The target is UPF0758 protein PCC7424_2073, MPN domain, from Gloeothece citriformis; the binder is a nanobody, and residues are numbered sequentially along each chain as shown.

Target sequence: VEINDPVSAVAALSHDLMWQNQERFAIVLLNVKNQIIGTKLISIGTATETLVHPREIFREVLKQGATKLIIGHNHPSGNVAPSQEDIDLTEQLLKAATFLNFPLLDHLILGNGNHQSLRTVTDL

Starting nanobody, the first parent sequence: DVQLQASGGGSVQAGGSLRLSCVASQNVNSFISTGWYRQVPGSQRERVALILAGQTFYAGSVEGRFTISRDNAKNSIYLQMNNLKPEDSAVYYCRALSDNPYWGQGTQVTVSS

The predicted pose of the binder on its target:
Amino acid sequence: VEINDPVSAVAALSHDLMWQNQERFAIVLLNVKNQIIGTKLISIGTATETLVHPREIFREVLKQGATKLIIGHNHPSGNVAPSQEDIDLTEQLLKAATFLNFPLLDHLILGNGNHQSLRTVTDL
Amino acid sequence: DVQLQASGGGSVQAGGSLRLSCVASQNVNSFISTGWYRQVPGSQRERVALILAGQTFYAGSVEGRFTISRDNAKNSIYLQMNNLKPEDSAVYYCRALSDNPYWGQGTQVTVSS
């Protein structure tokens, strides 16, 4: 399965995230051809700050040999507007990705059939 | 090492407008994020506006009134502040994130009723 646009990225994350009644964080691991080589659920519930950390995310990236990453989480309310914490996490992850010269293609927020990108995936 | 120079503060009556400018020592499109923060004495700095990965985000208290923008040819980040209210009075700081967060010096905005 190849990620070519935001719709395909949302589809890749939707099984784990879209309709869940608890907040979840998941990643999509991609190869150089934008093909999915794995998906991983990183955390469930509100104690996510320790588990959703650049070290833990990039540990999984390196373990699987991915060359690109998409991350997502859901808002069970269906309101996909980013919180301050979502923005802070995205900054932290982009900083780590930039340092490692590793593309973080998007951070998507999903809920009740809606989505919001914290980074545009328009050039996949 | 990144340097930021903020300017454009001043005194204005409620309902007025100000435009803050922040000149960076490098291309502003190269930063992970750029933003404006403000601080009232005795409080922590709060994020007012942010450009992150090409998208803009605003604090709820300023949405619809403030606009952040950047001009890479001038290495500059701007905050257009319209319909100013007395509660907008604060020292405003620009911030840019790359390998580290970098801050400009503050510029005072004072809004009188």

All structures and binding effects described here are computed predictions; none has been measured. Each step modifies the parent sequence, meaning the best-ranked design so far.

Step 1 is a single swap in CDR1, S33F. Seemingly, the S33F variant's affinity for the target is far lower than that of the parent sequence, which is kept. In the parent sequence, S33 hydrogen-bonds to the target's E91 and rests against it. The model finds no dependable binding arrangement for the variant, so the contacts of F33 are unknown. A likely reason is that phenylalanine is much larger than serine and cannot replace its hydrogen bond to an acidic residue.

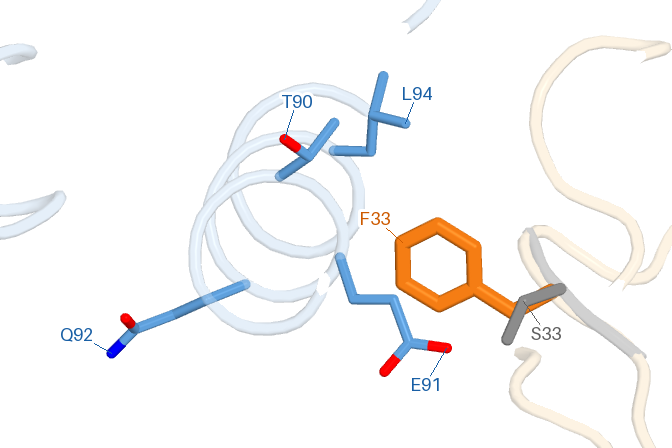
Close-up of S33F laid onto the earlier design's pose, with the old side chain in gray, the new one in orange and the target's T90, E91, Q92 and L94 in blue. The close-ups each come from a single predicted structure, whose polar contacts are dashed; the text follows the consensus of the predictions, so the two can differ.

Step 2 combines I32K in CDR1 with Q55W and F57H in CDR2. Checked in silico, the triple swap looks like a large binder downgrade, and the parent sequence stays. There, I32 packs against the target's L94 and K95; Q55 hydrogen-bonds to the backbone of S117 and to T120, and also lies against L118; F57 covers P82, I87 and L118. None of the new side chains has a reliable predicted placement. One plausible problem is K32, which brings a positive charge close to the target's own K95, but the three swaps cannot be separated here.

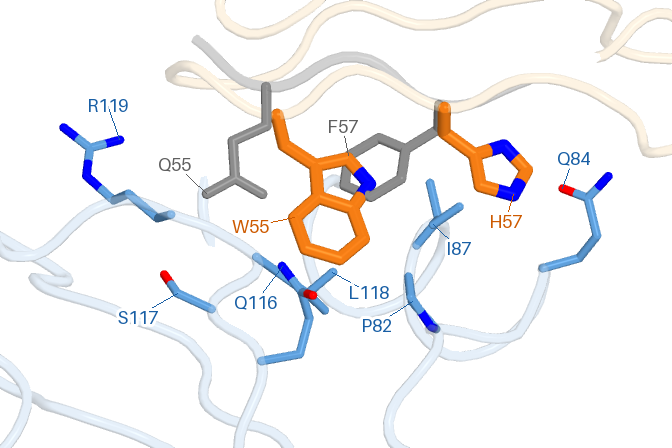
Close-up of Q55W and F57H laid onto the earlier design's pose, with the target's P82, Q84, I87, Q116, S117, L118 and R119.

Step 3 joins I32K in CDR1, A53N in CDR2 and L97F in CDR3. With these three in place, predicted binding to the target is much weaker than for the parent sequence, which is not replaced. The parent's I32 packs on L94 and K95 of the target, its A53 on R119, and its L97 on E91. The variant's pose is too uncertain to show what replaces these contacts. The lysine may again be unfavorable beside K95, though neither N53 nor F97 can be cleared or blamed.

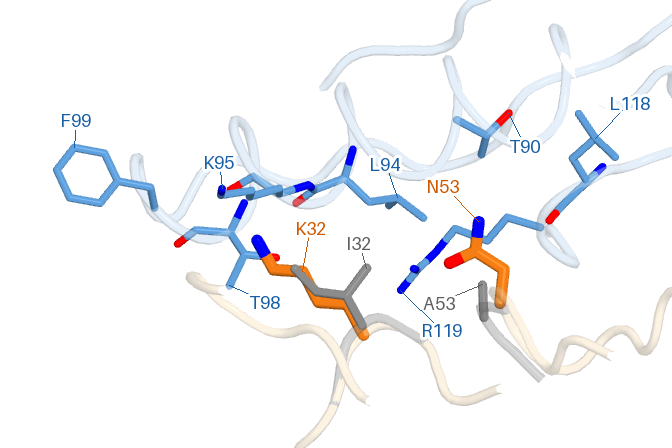
Close-up of I32K and A53N laid onto the earlier design's pose, with the target's T90, L94, K95, T98, F99, L118 and R119.

Step 4 makes S33R in CDR1, L50Y in CDR2 and R95N in CDR3. Seemingly, this variant's affinity for the target is far lower than the parent sequence's, and the parent is retained. Before the swaps, S33 hydrogen-bonds to the target's E91, R95 forms a salt bridge with the same residue, and L50 makes only slight contact with I87 and E91. No trustworthy pose emerges afterward. Since asparagine carries no charge, the loss of the R95 salt bridge probably contributes, although R33 and Y50 arrive at the same time.

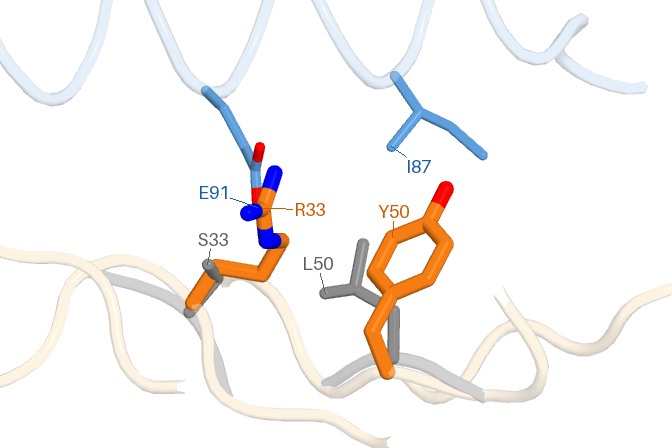
Close-up of S33R and L50Y laid onto the earlier design's pose, with the target's I87 and E91.

Step 5 brings together I32K in CDR1 with A53S and Q55Y in CDR2. Checked in silico, the combination looks like a large binder downgrade; the parent sequence carries on unchanged. What is at stake is the packing of I32 on the target's L94 and K95, that of A53 on R119, and the hydrogen bonds of Q55 to the S117 backbone and to T120. The model gives no settled position for K32, S53 or Y55. Placing lysine near K95 is a reasonable suspect, but the result belongs to the whole set.

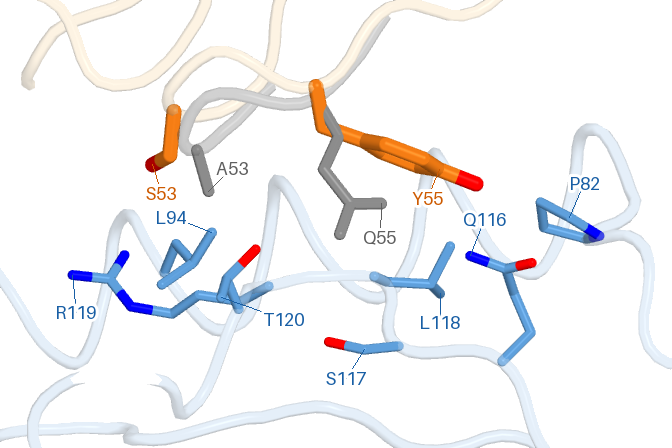
Close-up of A53S and Q55Y laid onto the earlier design's pose, with the target's P82, L94, Q116, S117, L118, R119 and T120.

Step 6 is one swap in CDR3, L97W. With L97W in place, predicted binding to the target is stronger than for the parent sequence, so this variant becomes the new parent. L97 packs only on the target's E91, whereas W97 reaches E91, Q92 and K95. Elsewhere, I32 now also touches E91, and the framework residue Y37 hydrogen-bonds to Q84. There are losses too: R47 gives up its salt bridge with D88, and D99 its backbone hydrogen bond to K95. The broader aromatic surface of tryptophan probably more than compensates.

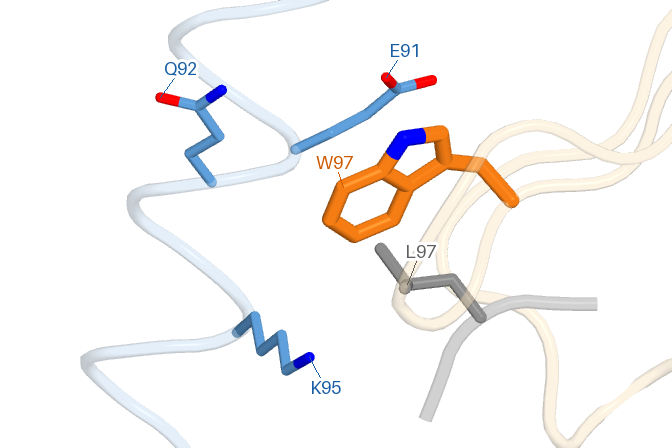
Close-up of L97W, with the target's E91, Q92 and K95.

Step 7 changes one CDR2 residue, F57L. Seemingly, the F57L variant's affinity for the target is about the same as that of the parent sequence, which remains in use. F57 packs on the target's P82, Q116 and L118, while the smaller L57 keeps only L118. Around it, R47 gains contact with I87 and the backbone of A53 hydrogen-bonds to R119, but Q55 loses its hydrogen bonds to T120. These gains and losses may roughly cancel, since leucine is still greasy enough to sit against L118.

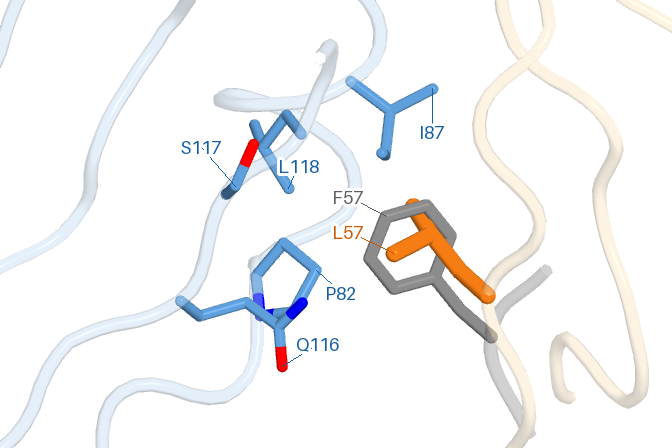
Close-up of F57L, with the target's P82, I87, Q116, S117 and L118.

Step 8 pairs S33N in CDR1 with S98I in CDR3. Checked in silico, the pair looks like a large binder downgrade, and the parent sequence holds its place. N33 keeps the hydrogen bond to the target's E91 but loses the packing that S33 has there. S98 makes only slight contact with K95, and I98 has no lasting contact at all. The whole binder also shifts: I32 leaves E91 and K95, and L52 leaves T90. The extra bulk of the two new side chains may drive this shift, but the contacts do not show which one matters.

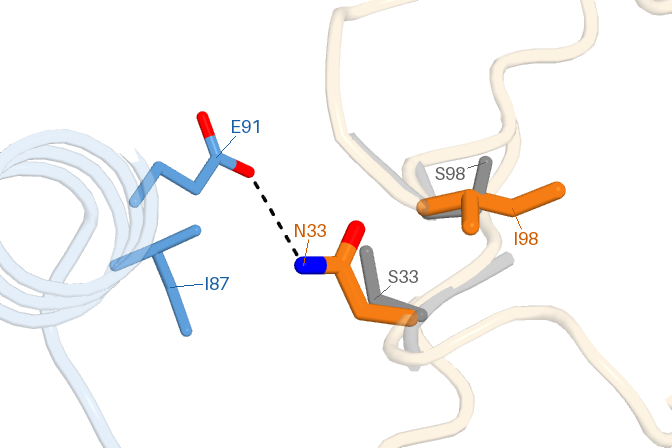
Close-up of S33N and S98I, with the old binder laid onto the new pose and the target's I87 and E91.

Step 9 alters two CDR2 residues, A53D and Q55N. With both in place, predicted binding to the target is weaker than for the parent sequence, which therefore stays. D53 does gain something: it still packs on the target's R119 and adds a salt bridge to it. At the neighboring site, Q55 hydrogen-bonds to T120 and to the backbone of S117 and T120, while N55 only grazes this loop. Asparagine is shorter than glutamine, and its lost reach may cost more than the new salt bridge returns.

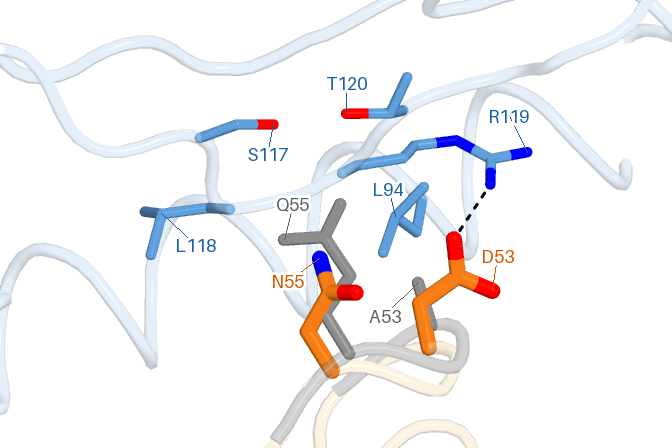
Close-up of A53D and Q55N, with the target's L94, S117, L118, R119 and T120.

Step 10 combines two CDR2 swaps, L52V and F57W. Seemingly, the affinity of this variant for the target is far lower than that of the parent sequence, and the parent is not displaced. L52 packs on the target's T90, and F57 on P82, Q116 and L118. No dependable pose is available for V52 or W57. Valine is smaller than leucine and tryptophan larger than phenylalanine, so both alter the fit of this greasy patch, and their effects cannot be told apart.

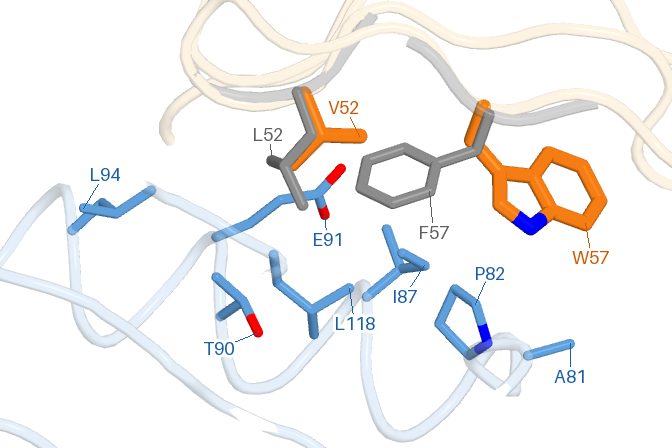
Close-up of L52V and F57W laid onto the earlier design's pose, with the target's A81, P82, I87, T90, E91, L94 and L118.

Step 11 makes L52V and Q55L in CDR2 together with W97H in CDR3. Checked in silico, the triple swap looks like a large binder downgrade, leaving the parent sequence as it was. The parent relies on L52 against the target's T90, on the hydrogen bonds of Q55 to S117 and T120, and on W97 across E91, Q92 and K95. The variant's contacts cannot be read with confidence. Leucine cannot make the side-chain hydrogen bonds of glutamine, which may be part of the cost, alongside the smaller side chains at 52 and 97.

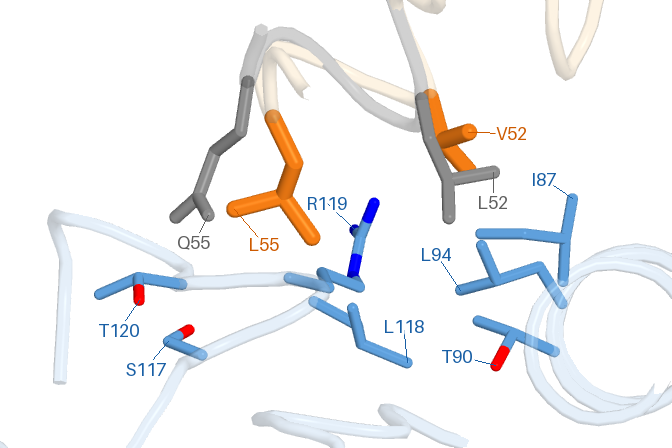
Close-up of L52V and Q55L laid onto the earlier design's pose, with the target's I87, T90, L94, S117, L118, R119 and T120.

Step 12 pairs I32L in CDR1 with L52F in CDR2. With these swaps in place, predicted binding to the target is much weaker than for the parent sequence, which is kept. I32 packs on the target's E91, L94 and K95, and L52 on T90. Both replacements remain hydrophobic, yet the model no longer settles on a pose. Changed shape, particularly the larger ring at position 52, could be responsible, but the contacts do not explain so large a drop.

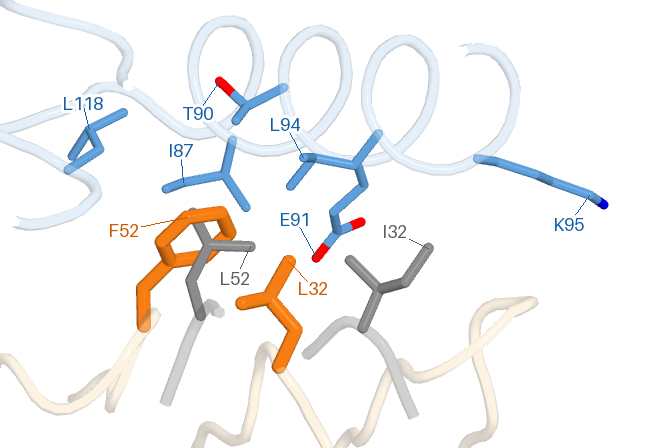
Close-up of I32L and L52F, with the target's I87, T90, E91, L94, K95 and L118.

Step 13 makes two CDR2 swaps, Q55W and F57L. Seemingly, the affinity of this variant for the target is higher than the parent sequence's, and it becomes the new parent. Q55 works mainly through hydrogen bonds to S117 and T120; W55 instead packs over L94, L104, L105, D106, L118 and R119. L57 rests on L118 and V121. The binder shifts slightly in character as well as position, with L52 now meeting E91 and L94 while I32 leaves L94. Because F57L alone changes little in step 7, the gain probably depends on tryptophan's large hydrophobic surface, alone or in partnership with L57.

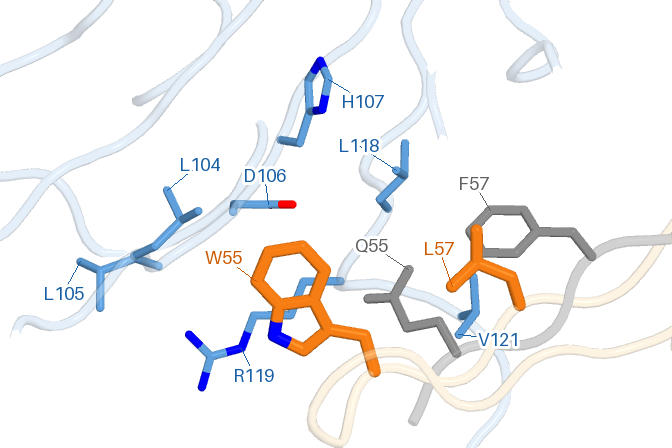
Close-up of Q55W and F57L, with the target's L104, L105, D106, H107, L118, R119 and V121.

Step 14 combines G54D in CDR2 with W97Y and S98H in CDR3. Checked in silico, the set looks like a binder upgrade and is carried forward as the new parent. Neither G54 nor D54 has a steady target contact. W97 touches the target's E91, Q92 and K95, while Y97 keeps only E91. H98 gains a hydrogen bond from its backbone to K95, and R47, L50 and L57 all newly pack on L124. That added hydrophobic contact may outweigh the narrower reach at 97, but no single swap can be credited.

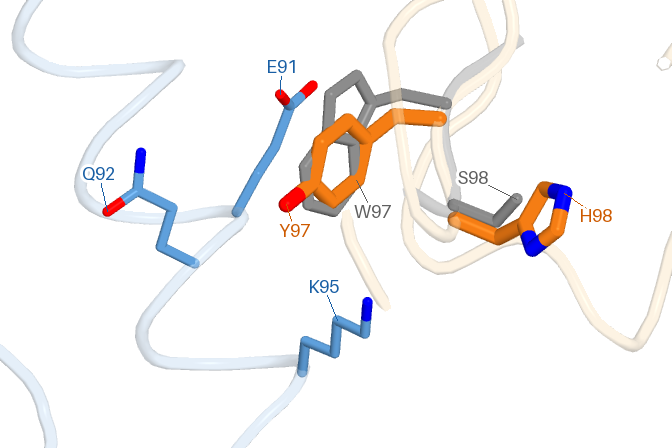
Close-up of W97Y and S98H, with the target's E91, Q92 and K95.

Step 15 joins W55Y and L57H in CDR2 with P101A in CDR3. With all three in place, predicted binding to the target is much weaker than for the parent sequence, which stays. W55 spans T90, L94, L104, L105, D106, L118 and R119 of the target; Y55 holds only S117 and L118. L57 leaves L118 and L124, and H57 packs on P82 instead. Position 101 has no steady contact before or after. The pose shifts, and R47 and L50 also lose L124. Smaller, more polar side chains at 55 and 57 probably suit this greasy surface less well.

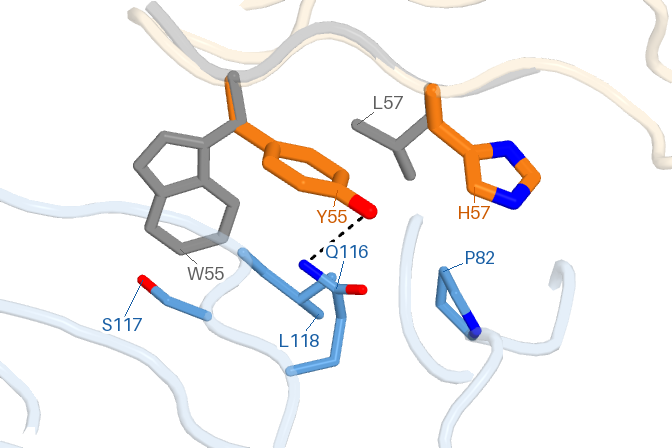
Close-up of W55Y and L57H, with the old binder laid onto the new pose and the target's P82, Q116, S117 and L118.

Step 16 pairs S33N in CDR1 with Y97N in CDR3. Seemingly, this variant's affinity for the target is lower than that of the parent sequence, which is retained. N33 keeps both the hydrogen bond and the packing of S33 on the target's E91. N97 exchanges the packing of Y97 on E91 for a hydrogen bond to it. D54 gains a salt bridge with R119, but R95 loses the one with D88, Y37 its hydrogen bond to Q84, and L50 its contact with I87. The lost aromatic ring at 97 may matter, though the swaps are not tested apart.

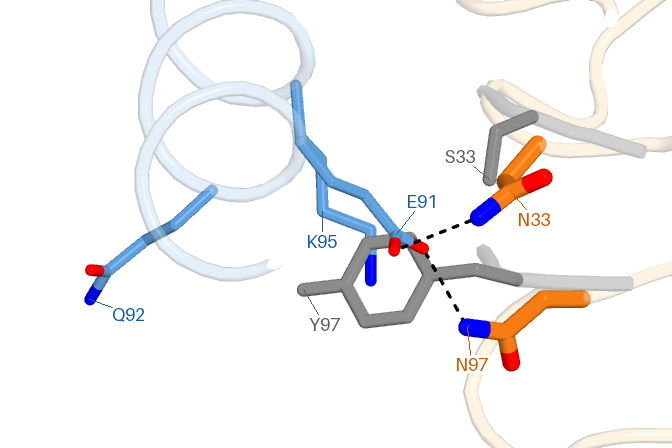
Close-up of S33N and Y97N, with the target's E91, Q92 and K95.

The best-ranked design overall is the parent sequence set in step 14, predicted to bind far better than the starting nanobody. It differs from the start by Q55W, F57L, G54D, L97Y and S98H.

Final nanobody: DVQLQASGGGSVQAGGSLRLSCVASQNVNSFISTGWYRQVPGSQRERVALILADWTLYAGSVEGRFTISRDNAKNSIYLQMNNLKPEDSAVYYCRAYHDNPYWGQGTQVTVSS

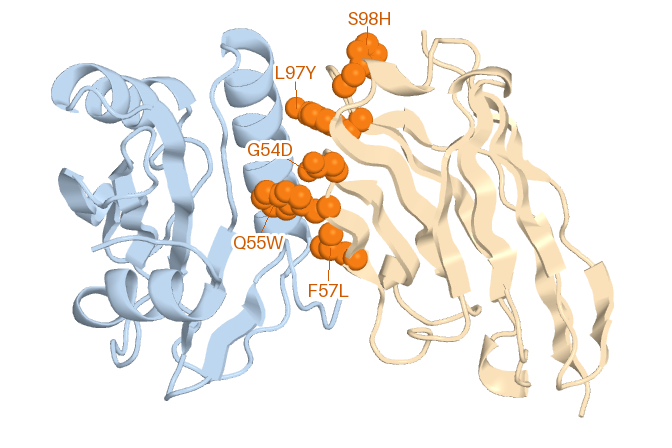
The whole final complex, with the target in pale blue, the nanobody in pale orange and the side chains that differ from the start as orange spheres.

The predictions favor a binder that covers a greasy surface on this target, formed by L94, L104, L105, L118 and L124, while answering the acidic D88 and E91 beside it. Position 55 carries much of the first task: tryptophan does well there beside L57, whereas every other replacement at 55 appears in a losing combination. Tryptophan itself also fails once, alongside K32 and H57, so its neighbors matter. Position 57 accepts phenylalanine or leucine about equally when tested alone; histidine and tryptophan appear only in weaker combinations. At 52, leucine is the safest choice, with valine and phenylalanine both unproven.

Near the acidic residues, a small serine at 33 is favored: phenylalanine alone is predicted to be very costly, and arginine and asparagine fare poorly in company. R95 offers salt bridges to D88 and E91, and its one replacement, by asparagine, falls in a failed set. Position 97 favors a broad aromatic side chain. Tryptophan improves on leucine by itself, and tyrosine works within a winning set, but phenylalanine, histidine and asparagine do not succeed in theirs.

It also seems wise to keep isoleucine at 32, since every combination with lysine there, close to the target's K95, is predicted to fail badly. Added charge is no shortcut either: D53 gains a salt bridge with R119, yet its variant still ranks lower. Where swaps came together, these remain leanings, to be tested one at a time.